The target is a DUF600 family protein from Bacillaceae: MEKELNRLYREVAETVNEMIPEEWEKFYFYAQISETGGGTYFFYNNLRSKEKYKYSVGIPFKYEVDEEEFERKEDSLYKLSKELRNVFKDNQQKTLVLLYDVS

The starting binder is a nanobody, numbered sequentially along its chain: QVQLVESGGGLVQPGGSLRLSCAASGFTLSDYPNAWFRQAPGKEREGVSWLLDEGGGTTYVDSVKDRFTISRHNANNTVYLQMNMLKPEDTAIYYCAALRIYRPGDPGGGHDYWGQGTQVTVSS

Modelled complex:
């Protein structure tokens, strides 16, 4: 269990890091998992403006990223979030918030 | 007993203002990210505003940016949503939340806290 959780935490971090088009200090990864709908998004700051968080939904509009690749990574994050929920075995938990800092 | 209780909703004209309050008991709000969500009839619940960390880091969805302000008053363990320049599309049930944070190494467990919701209706 601990090894599987550590892999999942690492894979979320790696995927989000690939999606952020700049240096970052901290991000909050948010996932909502439900039968009727769900999704993932994140908020990050950078080292130059630590009090200002940017919303992941805005990245494709501001940075001219490959939208198909960005969507594929969003799908990957949703799959990872479902794996995390299953490892937690929390039937009532439908929302996940993960916090990552640059070490 | 742990709970979140929203108040301050109501009927308001377009262009008006409302201030929502969310009082927490049984735990400390500042230990968690705080957020406001809303759900309009027939739509999925959506986040609108977040207070993410102790440094006062905030963010908003674009549709409410510069109109809504999230804040917290630690002495009374209450988070607020000041809503200005209200529009009919802001009509919804508003919920406050204190969200469980997981960090690398966390074994899991714990719960988010949610309020019961307060209705905001913006009608001409």
């Amino acid at each position: 269990m601990e090894k599987e959780l550590n892999r999942l935490y690492r894979e979320v971090a790696e995927t989000v890091n690939e999606m952020i088009p700049e240096e970052w200090e901290k991000f909050y990864f948010y996932a909502q998992i439900s039968e009727t709908g769900g999704g993932t998004y994140f908020f990050y700051n950078n080292l130059r403006s630590k009090e200002k968080y940017k919303y992941s939904v805005g990245i494709p509009f501001k940075y001219e990223v490959d939208e198909e690749e960005f969507e594929r990574k969003e799908d990957s994050l949703y799959k990872l979030s479902k794996e995390l929920r299953n490892v937690f075995k929390d039937n009532q938990q439908k929302t996940l918030v993960l916090l990552y800092d640059v070490s | 007993q742990v709970q979140l209780v929203e108040s301050g909703g109501g009927l308001v004209q377009p262009g008006g203002s409302l201030r929502l309050s969310c009082a927490a008991s049984g735990f400390t709000l500042s230990d968690y990210p705080n957020a406001w969500f809303r759900q309009a009839p027939g739509k999925e619940r959506e986040g609108v505003s977040w207070l993410l960390d102790e440094g006062g880091g905030t963010t908003y969805v674009d549709s409410v940016k510069d109109r809504f302000t999230i804040s917290r008053h630690n002495a009374n363990n209450t988070v607020y949503l000041q809503m200005n320049m209200l529009k009919p599309e802001d009509t919804a049930i508003y919920y406050c939340a204190a969200l469980r944070i997981y960090r690398p190494g966390d074994p899991g467990g714990g719960h988010d806290y949610w309020g019961q919701g307060t209705q905001v209706t913006v009608s001409s």

All structures and binding effects described here are computed, not measured.

Round 1 introduces T59G/Y102F/D112G into the starting design, the first parent. Binder T59 contacts target F43 and Y53, and D112 grazes target Q93 and T95. In CDR3, Y102 lies against target F88, L96 and L98 and pairs its backbone with target V97 and L99. Predicted binding is much weaker. No reliable pose emerges, although two new glycines could plausibly loosen the binding loops.

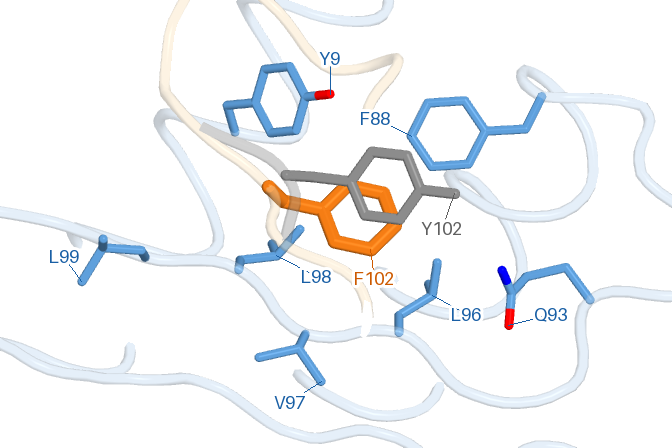
Y102F overlaid on the parent's pose near target F88 and L96, with the old side chain gray, the new one orange and target residues blue. The close-ups each come from a single predicted structure, whose polar contacts are dashed; the text goes by what most predictions agree on, which may be fewer bonds.

Round 2 makes G57A/P107I. Binder G57, in CDR2, skims target E51 and Y53, while P107, in CDR3, skims target L5 and F88. The variant is predicted to bind more tightly and becomes the parent. A57 now rests on target Y53 and I107 on the helical target residue L5. The added nonpolar contact may outweigh packing lost at binder P33, F37 and D53, but neither replacement can be credited alone.

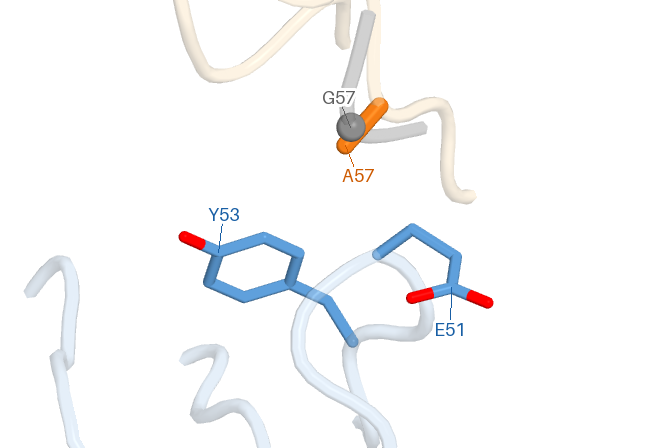
G57A beside target E51 and Y53.

Round 3 tests L99M/I101M in CDR3, where binder L99 contacts target Y30, T95 and V97, and I101 contacts target L99. The pair is predicted to impair binding. Both methionines retain these partners, and M101 adds target Y28 and V97. Flexible side chains may cost more to immobilize against these strands than branched ones.

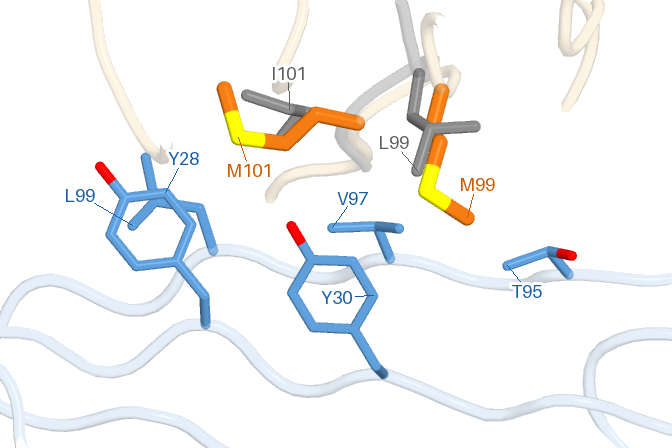
L99M/I101M among target Y28, Y30, T95, V97 and L99.

Round 4 combines I101V/P104A/D106Y. Binder I101 meets target L99, P104 sits against target Y9 and Y100, and the D106 backbone hydrogen-bonds to target Y9. This is a much poorer predicted binder. V101 keeps its partner, but A104 retains only target Y100 and Y106 finds no stable contact, suggesting a loop less well seated against the target helix.

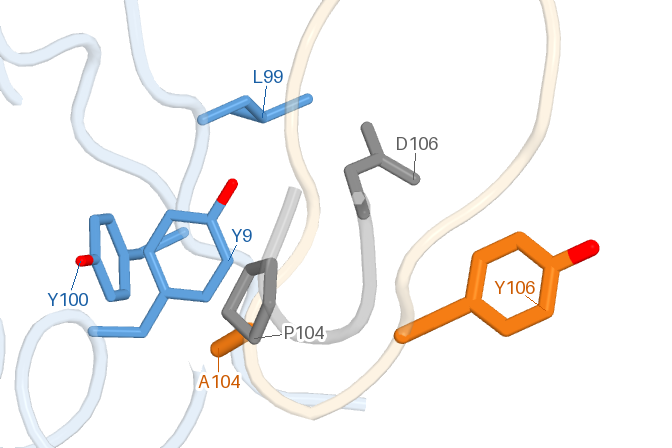
P104A/D106Y near target Y9, L99 and Y100.

In round 5, D53E/P104G replaces an aspartate that brushes target Y28 and Y53 and the proline on target Y9 and Y100. The variant is predicted to bind far more weakly. E53 gains a salt bridge to target K26 and hydrogen bonds to target Y28 and Y53, whereas G104 scarcely reaches the target. Losing the proline's packing and rigidity may outweigh the polar gains.

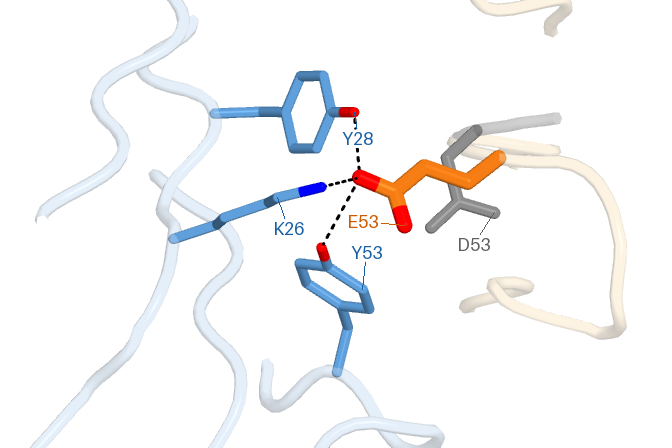
D53E with target K26, Y28 and Y53.

Round 6 introduces W50N/D106W. Binder W50 covers target Y30, Y41 and F43, and D106 bonds through its backbone to target Y9. Predicted binding is much weaker. W106 preserves that bond, while N50 touches target Y30 and hydrogen-bonds to Y41 but loses F43. A small amide is probably a poor substitute for an indole on this aromatic patch.

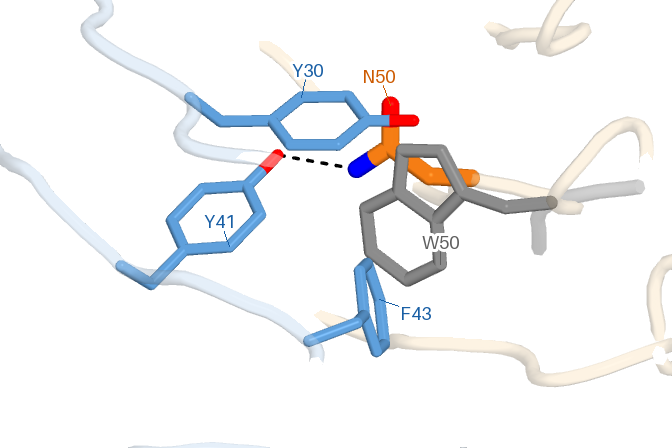
W50N against target Y30, Y41 and F43.

Round 7 makes W50Y/L99Y/I101D, changing the tryptophan on that patch and the two aliphatic residues facing target Y30, T95, V97 and L99. The result is expected to be a far weaker binder. Its placement is uncertain, but crowding by Y99 or a charge beside target L99 could contribute.

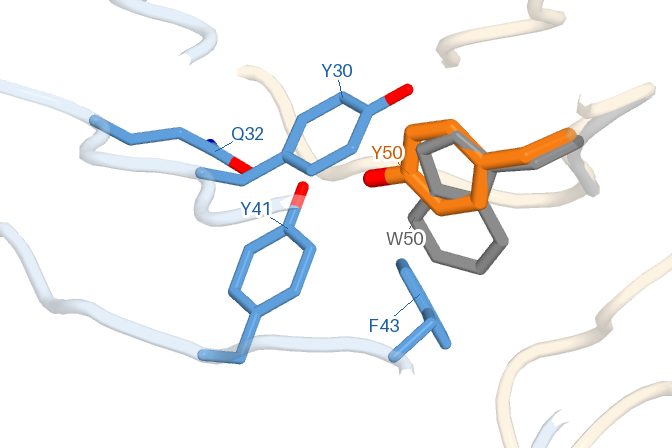
W50Y overlaid on the parent's pose near target Y30, Y41 and F43.

Round 8 tests A57Y/I101T, at positions that contact target Y53 and L99, respectively. Predicted binding is weaker. Both contacts persist, with Y57 adding target E51 and T101 adding target V97, so the contacts do not explain the decline. Threonine's hydroxyl may be unfavorable in these nonpolar surroundings.

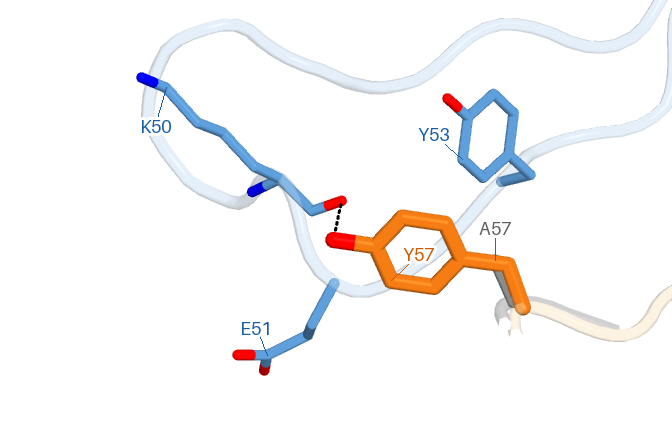
A57Y beside target K50, E51 and Y53.

In round 9, D53Q/D106F removes two aspartates, one grazing target Y28 and Y53, the other backbone-bonded to target Y9. This is predicted to impair binding greatly. Q53 remains peripheral and F106 keeps the bond. Elsewhere, binder R103 leaves target L99 and binder R45 approaches the like-charged target K94, but these shifts offer no clear explanation.

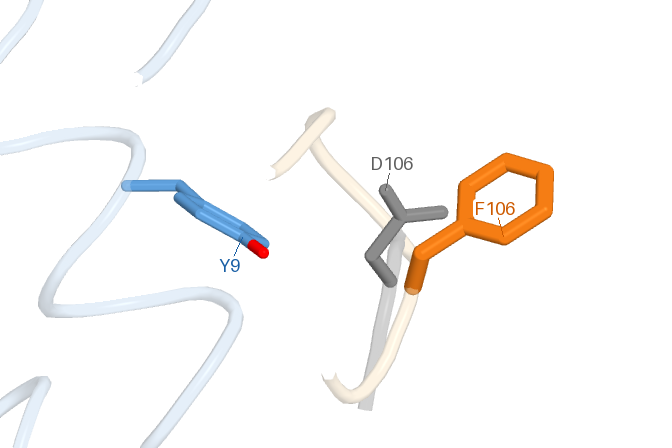
D106F next to target Y9.

Round 10 introduces L99R/D106T. The leucine sits among target Y30, T95 and V97, and the aspartate's backbone engages target Y9. The variant is a much poorer predicted binder. It cannot be placed with confidence, possibly because a long, charged arginine fits badly in the leucine's largely nonpolar site.

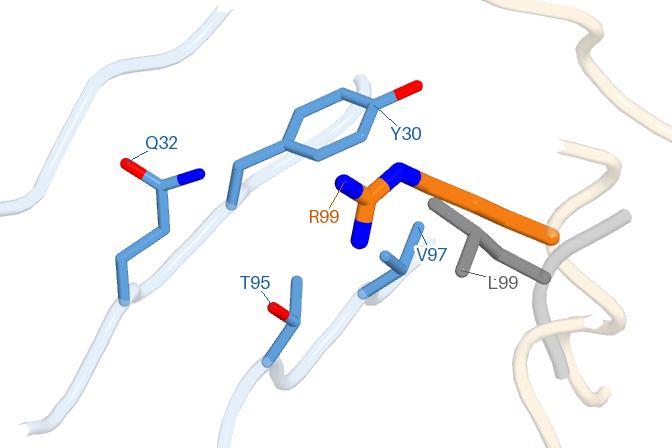
L99R with target Y30, Q32, T95 and V97.

Round 11 makes D53V/R100Y. Binder D53 lightly touches target Y28 and Y53, as R100 does target V97. The variant is predicted to bind more weakly. Both new residues remain marginal, while binder V61 loses target Y55 and L52 loses its backbone bond to target Y28. The effect may therefore be indirect.

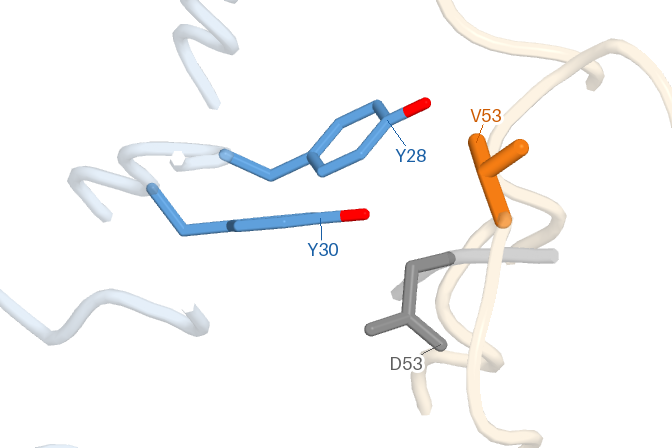
D53V near target Y28 and Y30, with the parent overlaid on the new pose.

Round 12 combines L52G/D106M/I107E. Binder L52 nestles among target Y28, F43 and Y53, D106 bonds to target Y9, and I107 leans on target L5. Predicted binding is far weaker. No dependable pose is available; removing the leucine side chain and putting a charge beside target L5 could each undermine hydrophobic contact.

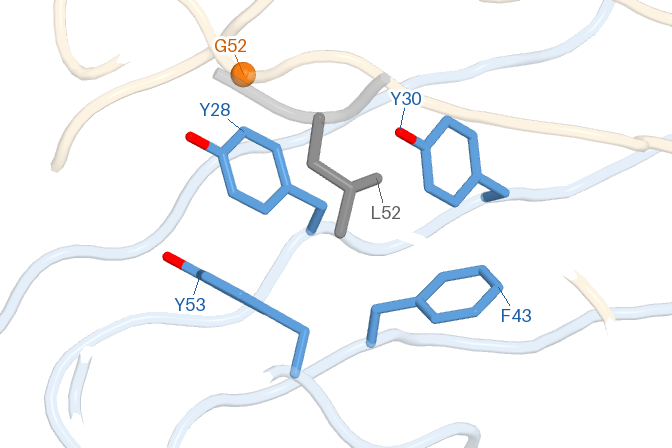
L52G amid target Y28, Y30, F43 and Y53.

Round 13 tests L52I/A57K/I101M. The leucine occupies the same aromatic cluster, A57 touches target Y53, and I101 touches target L99. This is expected to be a much weaker binder. Without a trustworthy pose, the effects of altered branching, a long lysine and a flexible methionine cannot be separated.

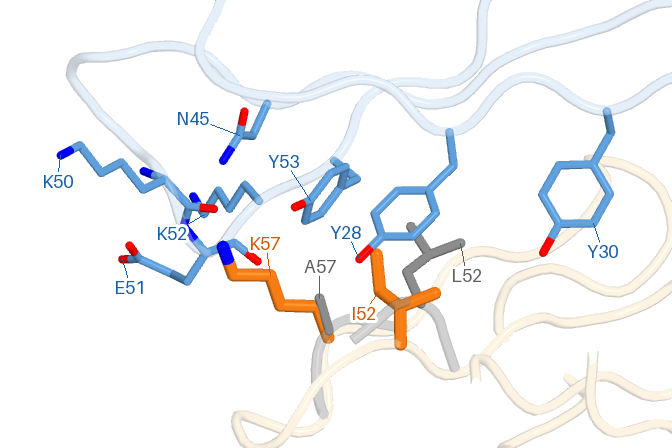
L52I/A57K overlaid on the parent's pose near target Y28, E51 and Y53.

In round 14, W50A/I101Y changes the tryptophan on target Y30, Y41 and F43 and the isoleucine on target L99. The pair is predicted to impair binding severely. The complex is not reliably modelled. Loss of the indole is a plausible cause, consistent with rounds 6 and 7, though tyrosine's bulk may also matter.

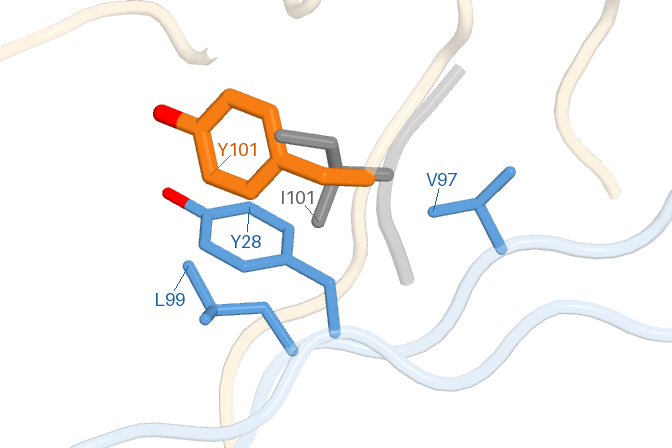
I101Y overlaid on the parent's pose near target Y28, V97 and L99.

Round 15 introduces P33A/G55A. Binder P33, in CDR1, brushes target Y28 and Y30, while G55 has no persistent partner. Predicted binding is stronger, and both replacements carry forward. A33 only grazes target Y30 and V97, A55 stays unengaged, and binder L99 loses target Y30. These contacts do not explain the gain, which might reflect loop conformation.

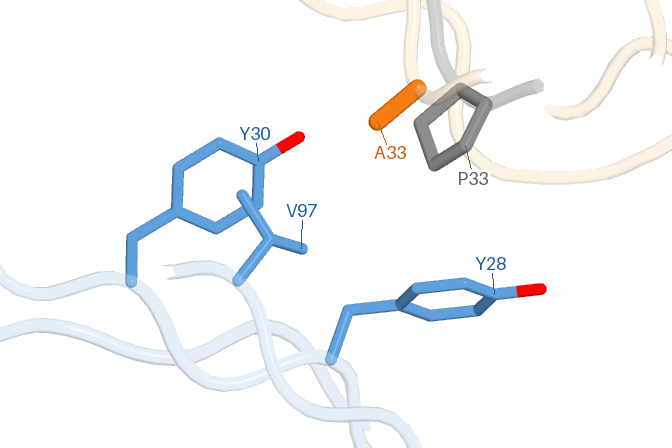
P33A near target Y28, Y30 and V97.

Round 16 makes L52V/R100I/G105D. Binder L52 contacts target Y28, F43 and Y53, with a backbone bond to Y28, while R100 and G105 skim target V97 and Y9, respectively. The variant is predicted to bind more tightly and becomes the parent. V52 keeps those aromatic partners without the bond, and I100 and D105 remain peripheral. Binder D53 gains packing against target Y53, and I107 pairs its backbone with target K89. The replacements together may let both loops settle more favorably.

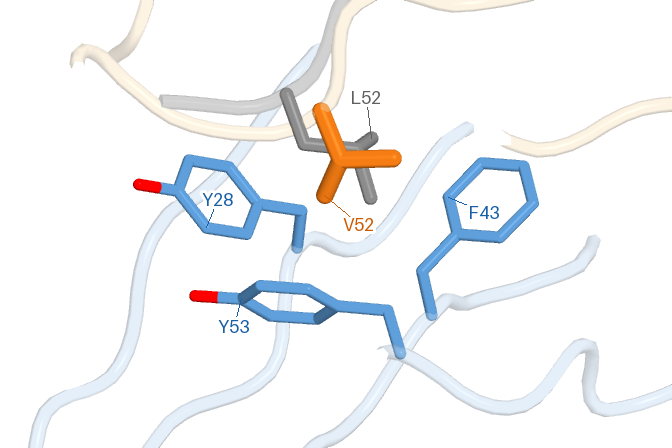
L52V among target Y28, F43 and Y53.

The best design overall carries P33A/L52V/G55A/G57A/R100I/G105D/P107I. It has a confidently modelled interface and is predicted to bind much more tightly than the starting nanobody.

Its sequence is: QVQLVESGGGLVQPGGSLRLSCAASGFTLSDYANAWFRQAPGKEREGVSWLVDEAGATTYVDSVKDRFTISRHNANNTVYLQMNMLKPEDTAIYYCAALIIYRPDDIGGGHDYWGQGTQVTVSS

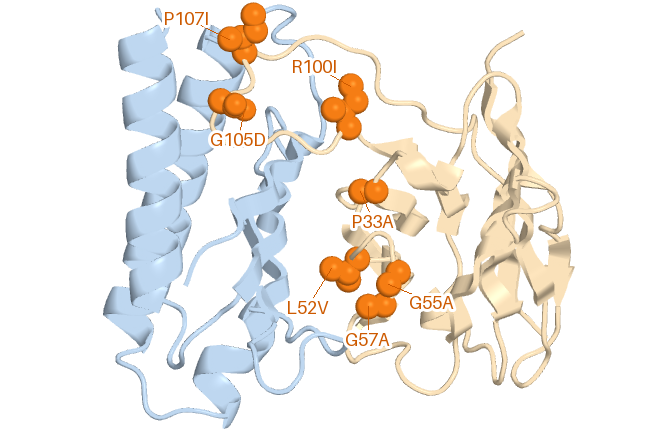
The final complex, with the target pale blue, the binder pale orange and side chains that differ from the start as orange spheres.

The predictions favor a binder that covers the target's aromatic strand surface with nonpolar side chains. Tryptophan at binder position 50 spans target Y30, Y41 and F43, a compact valine at 52 meets target Y28, F43 and Y53, and binder A57, T59 and V61 extend this coverage. In CDR3, they favor branched aliphatic residues at 99 and 101 against target T95, V97 and L99, with binder Y102 pairing along that strand. Proline at 104 and isoleucine at 107 engage target Y9 and L5, respectively. Binder D106 bonds through its backbone, yet every variant replacing it has much weaker predicted binding.

The predictions disfavor shrinking binder W50 or P104, putting glycine at packing positions, and placing charged or bulky aromatic residues at 57, 99 or 101. Extra contacts alone do not ensure a better predicted binder. Because every round changes several residues, these preferences remain inferences from combinations.